Q: What chemical problem does this site on the ribonuclease VapC pose?

A: It is a mostly helical surface where leucines lie beside charged side chains, so a binder must cover nonpolar patches while accommodating both acids and a base. All structures and outcomes here are computed, and none is measured.

Q: These are the sequences.

Target: MSSAPAYLLDTNILSDLVRNPQGVMAERITDAGESTVCTSIMVAAEIRYAAEKSGSISLADRVDLLLSAIDVLPLKAPADRRCGQLRHHLTRQGTPIGPNDLLIAAHALSAELTLVTANVKEFSRVPALAVENWLRHYP

Starting minibinder, our first reference: KELKKFFEELESFMEEIAENNPDVDLSDFKLSDSEPFSLVLFVFAFSDKVSEKERKKLYSLLRKFLEEYKKEKR

The first variant carries L41W and Y59R. What do those binder residues touch?

A: Leu41 rests on the target's Leu17, Pro21 and Ala26, and Tyr59 on its Asp61, Arg62 and Leu65. Predicted binding is much weaker. Arg59 pairs with Asp61 but leaves Arg62, while binder Phe37 loses two leucine contacts, perhaps displaced by the bulky tryptophan.

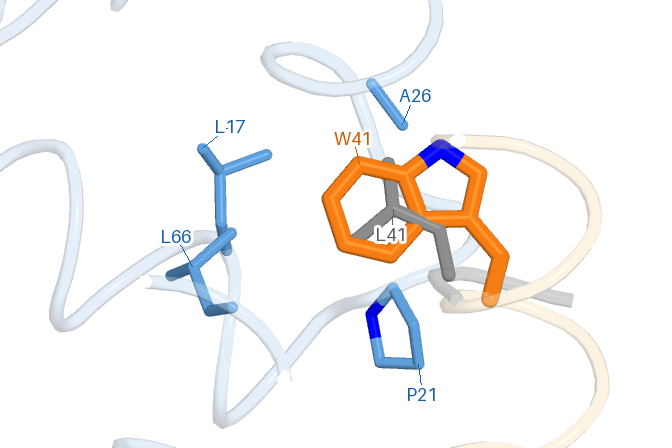
L41W by target Leu17, Pro21, Ala26 and Leu66, with the old side chain gray, the new orange and target residues blue. Dashes in these pictures mark polar contacts in a single prediction; a bond that most other predictions lack is treated as absent in the text.

Q: What about F44A with S47D?

A: Phe44 covers the target's Pro21, Arg62, Leu65 and Leu66, and Ser47 hydrogen-bonds to Arg62. The pair is predicted to be harmful. Ala44 reaches neither leucine, and Asp47 gains a salt bridge to Arg62 as binder Asp48 loses its own, probably no net gain.

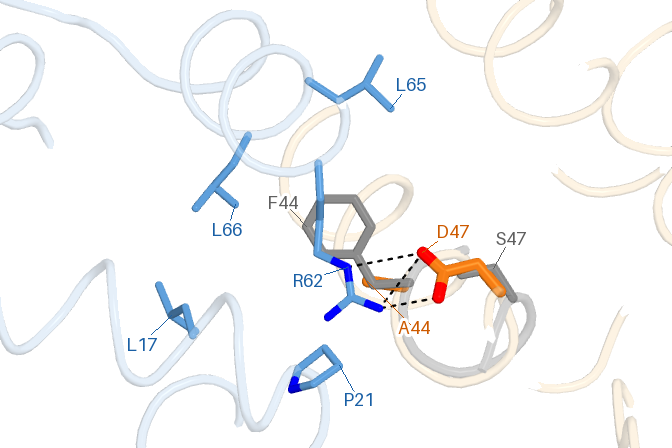
F44A and S47D near target Pro21, Arg62, Leu65 and Leu66.

Q: And F29T with Y59E?

A: Phe29 only grazes target Gln22, while Tyr59 both packs against and hydrogen-bonds to target Arg62. Predicted binding hardly changes, so the reference stays. Glu59 forms a salt bridge with Arg62, which may offset its closeness to the target's acidic Asp61.

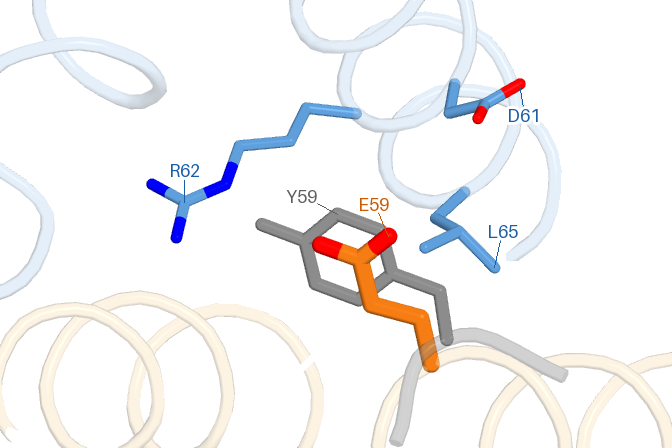
Y59E beside target Asp61, Arg62 and Leu65.

Q: How do Y59V and K70H fare?

A: They replace that same tyrosine and a lysine that brushes target Ser68. The variant is predicted to bind more weakly. His70 bonds to the Ser68 backbone, but Val59 misses Arg62, suggesting that this contact matters.

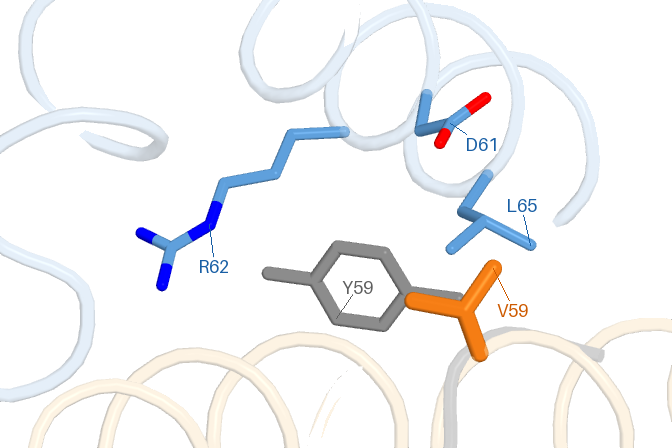
Y59V beside target Asp61, Arg62 and Leu65.

Q: What of V40P with D48Y?

A: Val40 sits on the target's Leu66 and Ala69, and Asp48 pairs with its Arg62. Together the edits are predicted to be very harmful. Pro40 keeps only Ala69 and may strain the binder's second helix, while Tyr48 scarcely reaches Arg62.

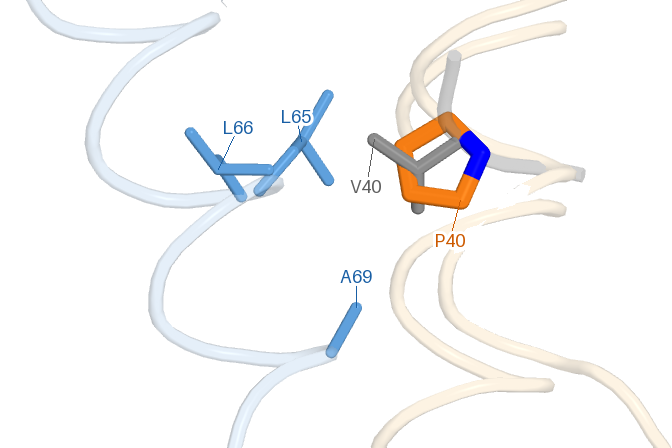
V40P near target Leu65, Leu66 and Ala69.

Q: And A45P with L66A?

A: Ala45 touches target Gln22, and binder Leu66 lies on target Leu65 and Ser68. Weaker binding is predicted. Pro45 shifts to target Pro21 and Ala66 to target Ala69. Binder Phe44 also loses Leu65, so poorer coverage of that leucine may contribute.

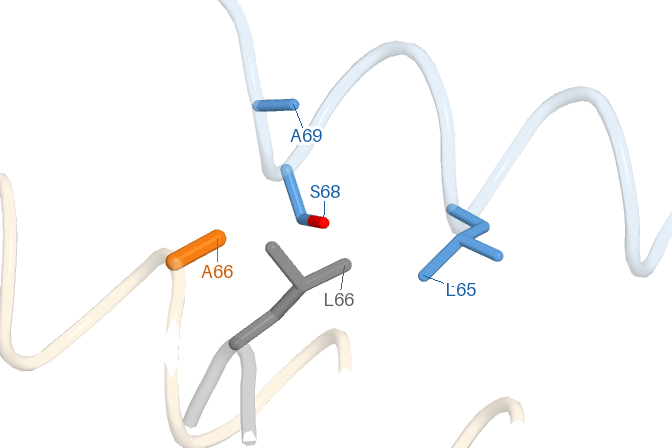
L66A near target Leu65, Ser68 and Ala69.

Q: What happens with V40I and L66Q?

A: Both old residues cover the stretch from target Leu65 to Ala69. This variant is predicted to bind far more weakly. Ile40 touches only Leu65, and Gln66 leaves it and bonds to the Ser68 backbone. Binder residues 40 and 44 both lose target Leu66, a plausible cost.

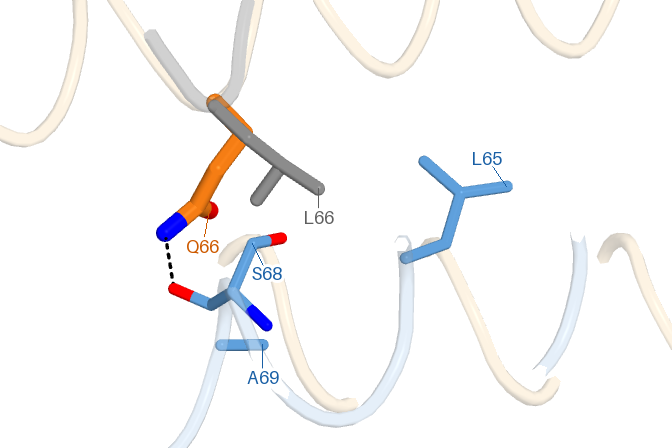
L66Q near target Leu65, Ser68 and Ala69.

Q: And S38L with V40T?

A: Ser38 hydrogen-bonds to target Glu34, and Val40 contacts target Leu66 and Ala69. The variant is predicted to bind more tightly and becomes the reference. Leu38 lies against target Thr30 and Glu34, with a backbone hydrogen bond to the latter, while Thr40, about valine's size, adds Leu65. Broader packing may explain the gain, though neither edit is tested alone.

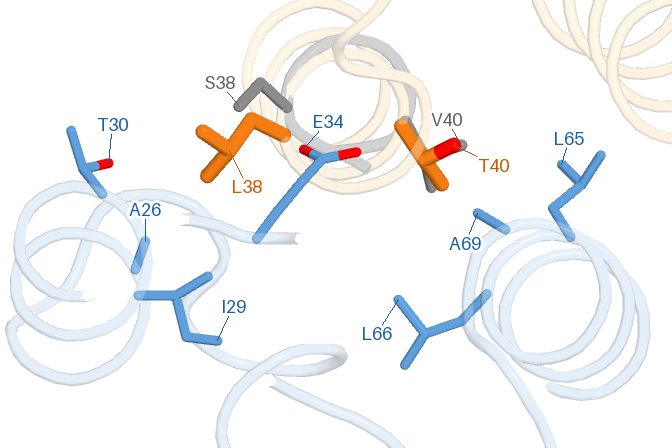
S38L and V40T among target Thr30, Glu34, Leu65, Leu66 and Ala69.

Q: What do S34N and F37L do?

A: Ser34 skims target Glu34, and Phe37 fills a patch including target Leu17, Ile29, Val37, Leu66 and Ile70. The pair is predicted to be helpful and is carried into the reference. Asn34 remains peripheral, and Leu37 touches only Ile29, Glu34 and Ile70, keeping the backbone bond to Glu34. These sparser contacts do not explain the gain.

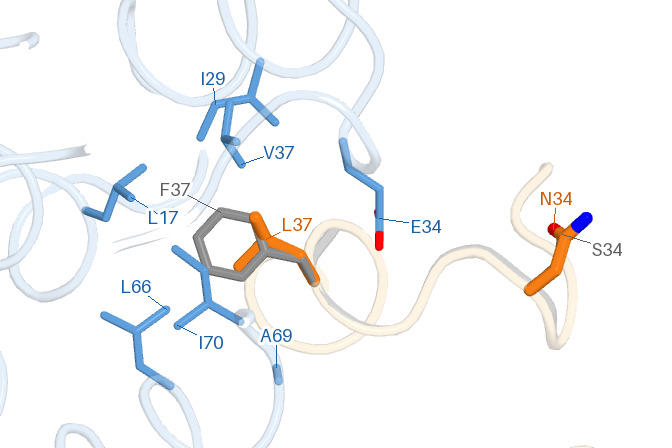
F37L and S34N around target Leu17, Ile29, Glu34, Val37 and Ile70.

Q: What about E35K with D48N?

A: Glu35 has only a glancing contact with target Glu34, and Asp48 pairs with target Arg62. Predicted binding falls sharply. No reliable bound arrangement emerges, so new contacts cannot be read.

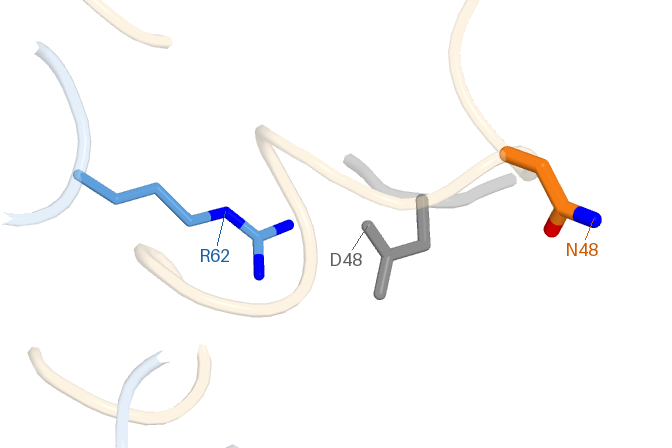
D48N by target Arg62, laid onto the reference's pose.

Q: And E35K alongside E9A?

A: Glu35 lies at the interface's edge, and Glu9 has no lasting target contact. This too is predicted to be very harmful, with the binder's placement uncertain. Suspicion falls on the shared Lys35, but Ala9 might affect the fold.

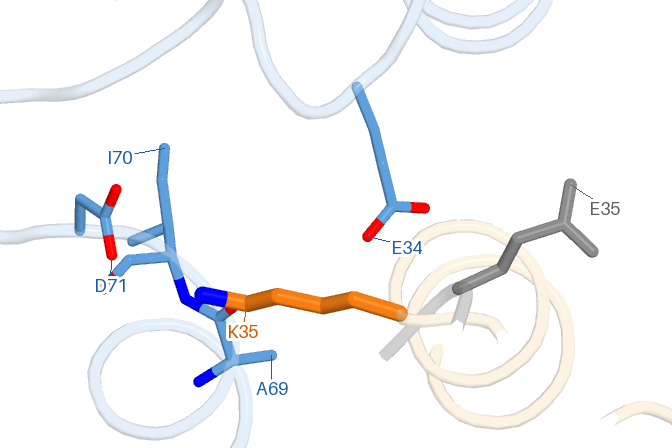
E35K near target Glu34, Ala69, Ile70 and Asp71, laid onto the reference's pose.

Q: And D48N alongside K56Q?

A: Asp48 has its bridge to target Arg62, while Lys56 makes no consistent contact. Much weaker binding is predicted, again without a trustworthy pose. Asparagine cannot form a salt bridge, but that alone does not establish the cause.

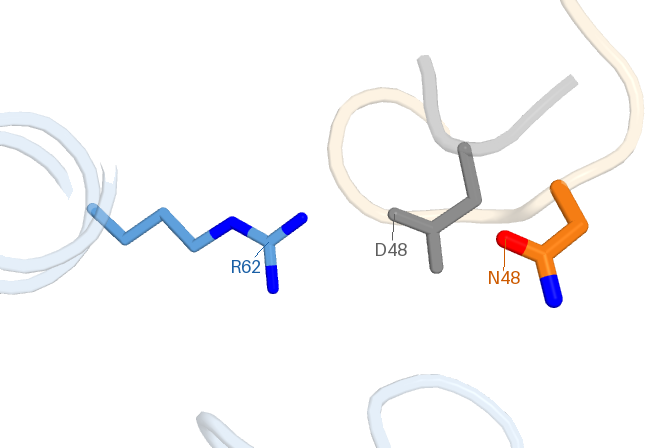
D48N by target Arg62.

Q: How about L37F with Y59F?

A: Leu37 meets target Ile29, Glu34 and Ile70, and Tyr59 hydrogen-bonds to target Arg62. The variant is predicted to bind far more weakly, and its docking is unresolved. Phe37 docks in earlier designs, so the missing hydroxyl at 59 is a suspect, though unproven.

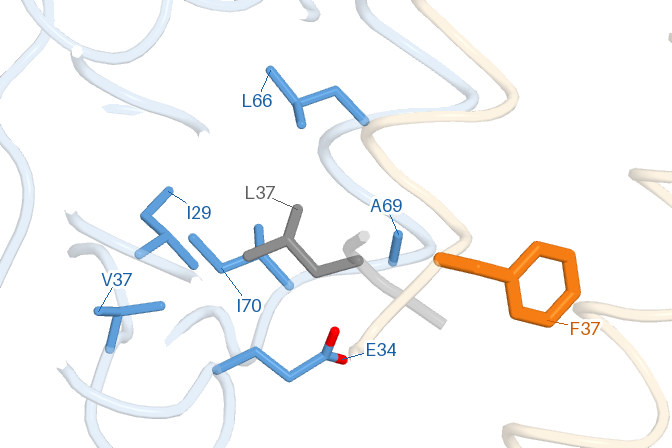
L37F among target Ile29, Glu34 and Ile70, laid onto the reference's pose.

Q: What of F44E with R63D?

A: Phe44 covers target Leu65 and Leu66, and Arg63 pairs with target Asp64 and leans on Leu65. The predicted harm is large. Glu44 bridges to target Arg62 but leaves both leucines, and Asp63 loses contact. An acid probably suits this greasy patch poorly.

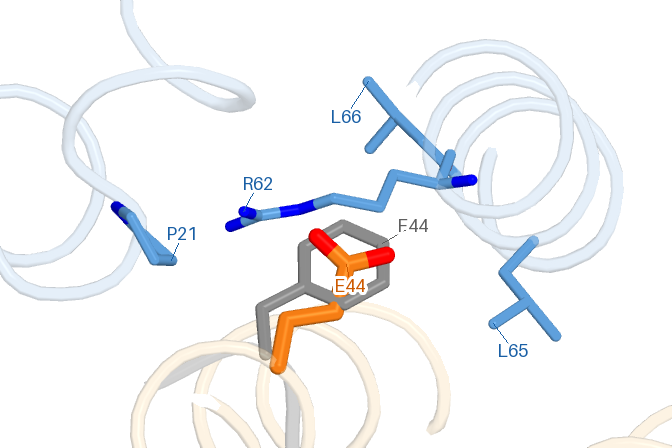
F44E near target Pro21, Arg62, Leu65 and Leu66.

Q: And D48S with R63E?

A: Asp48 and Arg63 form salt bridges with target Arg62 and Asp64 respectively. The edits are predicted to be harmless, and the reference stands. Ser48 loses contact and Glu63 sits near the like-charged Asp64. Both bridges thus seem dispensable here, leaving the D48N results unexplained.

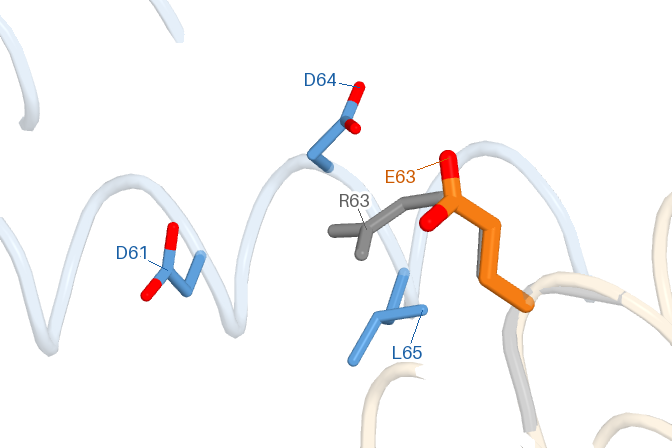
R63E near target Asp61, Asp64 and Leu65.

Q: What happens with L37P and L41R?

A: Leu37 rests on target Ile29, Glu34 and Ile70, and Leu41 on target Leu17 and Pro21. Predicted binding is far weaker. The binder shifts, with Pro37 just brushing Glu34 and Arg41 disengaged, probably because neither replaces leucine's nonpolar packing.

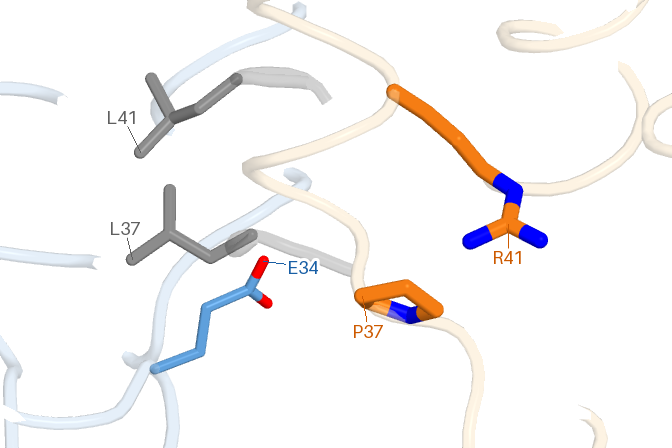
L37P and L41R with target Glu34, the old binder laid onto the new pose.

Q: And S47A with K73R?

A: Ser47 hydrogen-bonds to target Arg62, and Lys73 has no stable contact. Predicted binding is about the same, so neither edit is kept. Neither new residue holds on to the target, suggesting the serine's bond adds little.

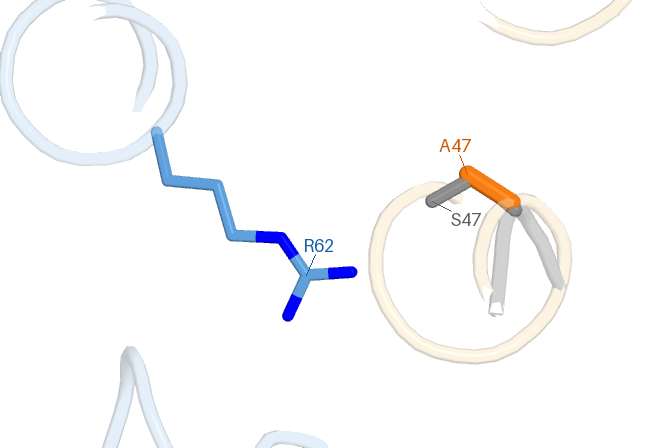
S47A by target Arg62.

Q: What about F44L with A45G?

A: Phe44 spans target Pro21, Arg62, Leu65 and Leu66, and Ala45 touches target Gln22. The pair is predicted to be harmless but is not adopted. Leu44 loses both leucines, as Ala44 does, so that loss alone cannot explain the earlier declines. Binder Leu41 gains target Ala26 and a backbone bond to Gln22, which may compensate.

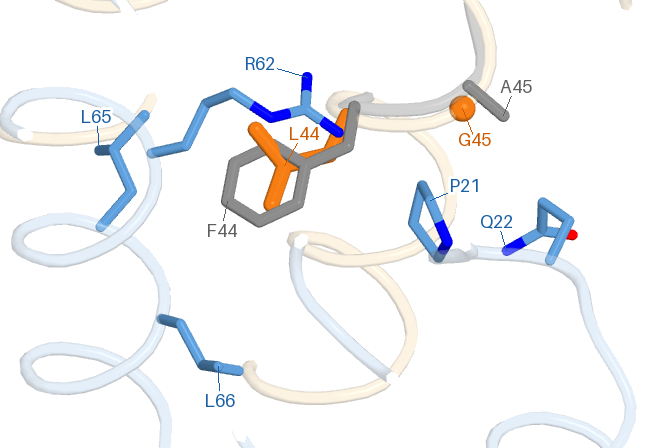
F44L and A45G near target Pro21, Gln22, Arg62, Leu65 and Leu66.

Q: Which design comes out best overall?

A: The one carrying S34N, F37L, S38L and V40T. It is predicted to bind more tightly than the start, with a confidently modelled interface.

Final sequence: KELKKFFEELESFMEEIAENNPDVDLSDFKLSDNEPLLLTLFVFAFSDKVSEKERKKLYSLLRKFLEEYKKEKR

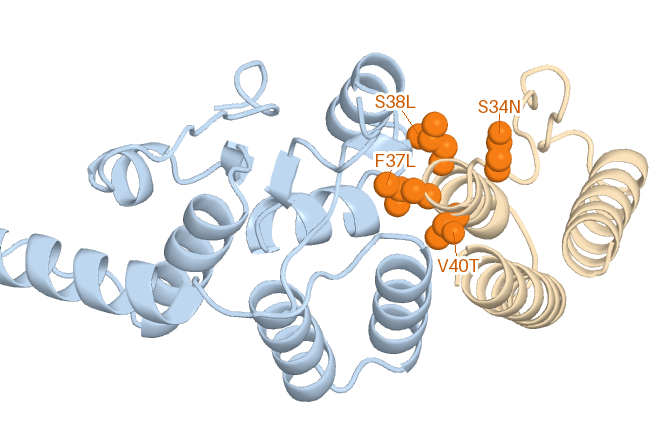
The final complex, with the target pale blue, the binder pale orange and side chains changed from the start as orange spheres.

Q: So what does this target want from a binder?

A: Since the edits come in pairs, lessons for single positions are inferences. The predictions favor a largely nonpolar face on the second helix: leucines at 37 and 38 around target Glu34, a compact threonine at 40, leucine at 41 against target Leu17 and Pro21, and phenylalanine or leucine at 44. On the third helix they favor leucine at 66 over target Leu65, and at 59 a side chain that bonds to target Arg62, such as tyrosine or glutamate.

The side-chain bonds from 47, 48 and 63 look less essential. The predictions disfavor variants with proline in the second helix, tryptophan or arginine at 41, alanine or glutamate at 44, alanine or glutamine at 66 and, for unclear reasons, lysine at 35 or asparagine at 48.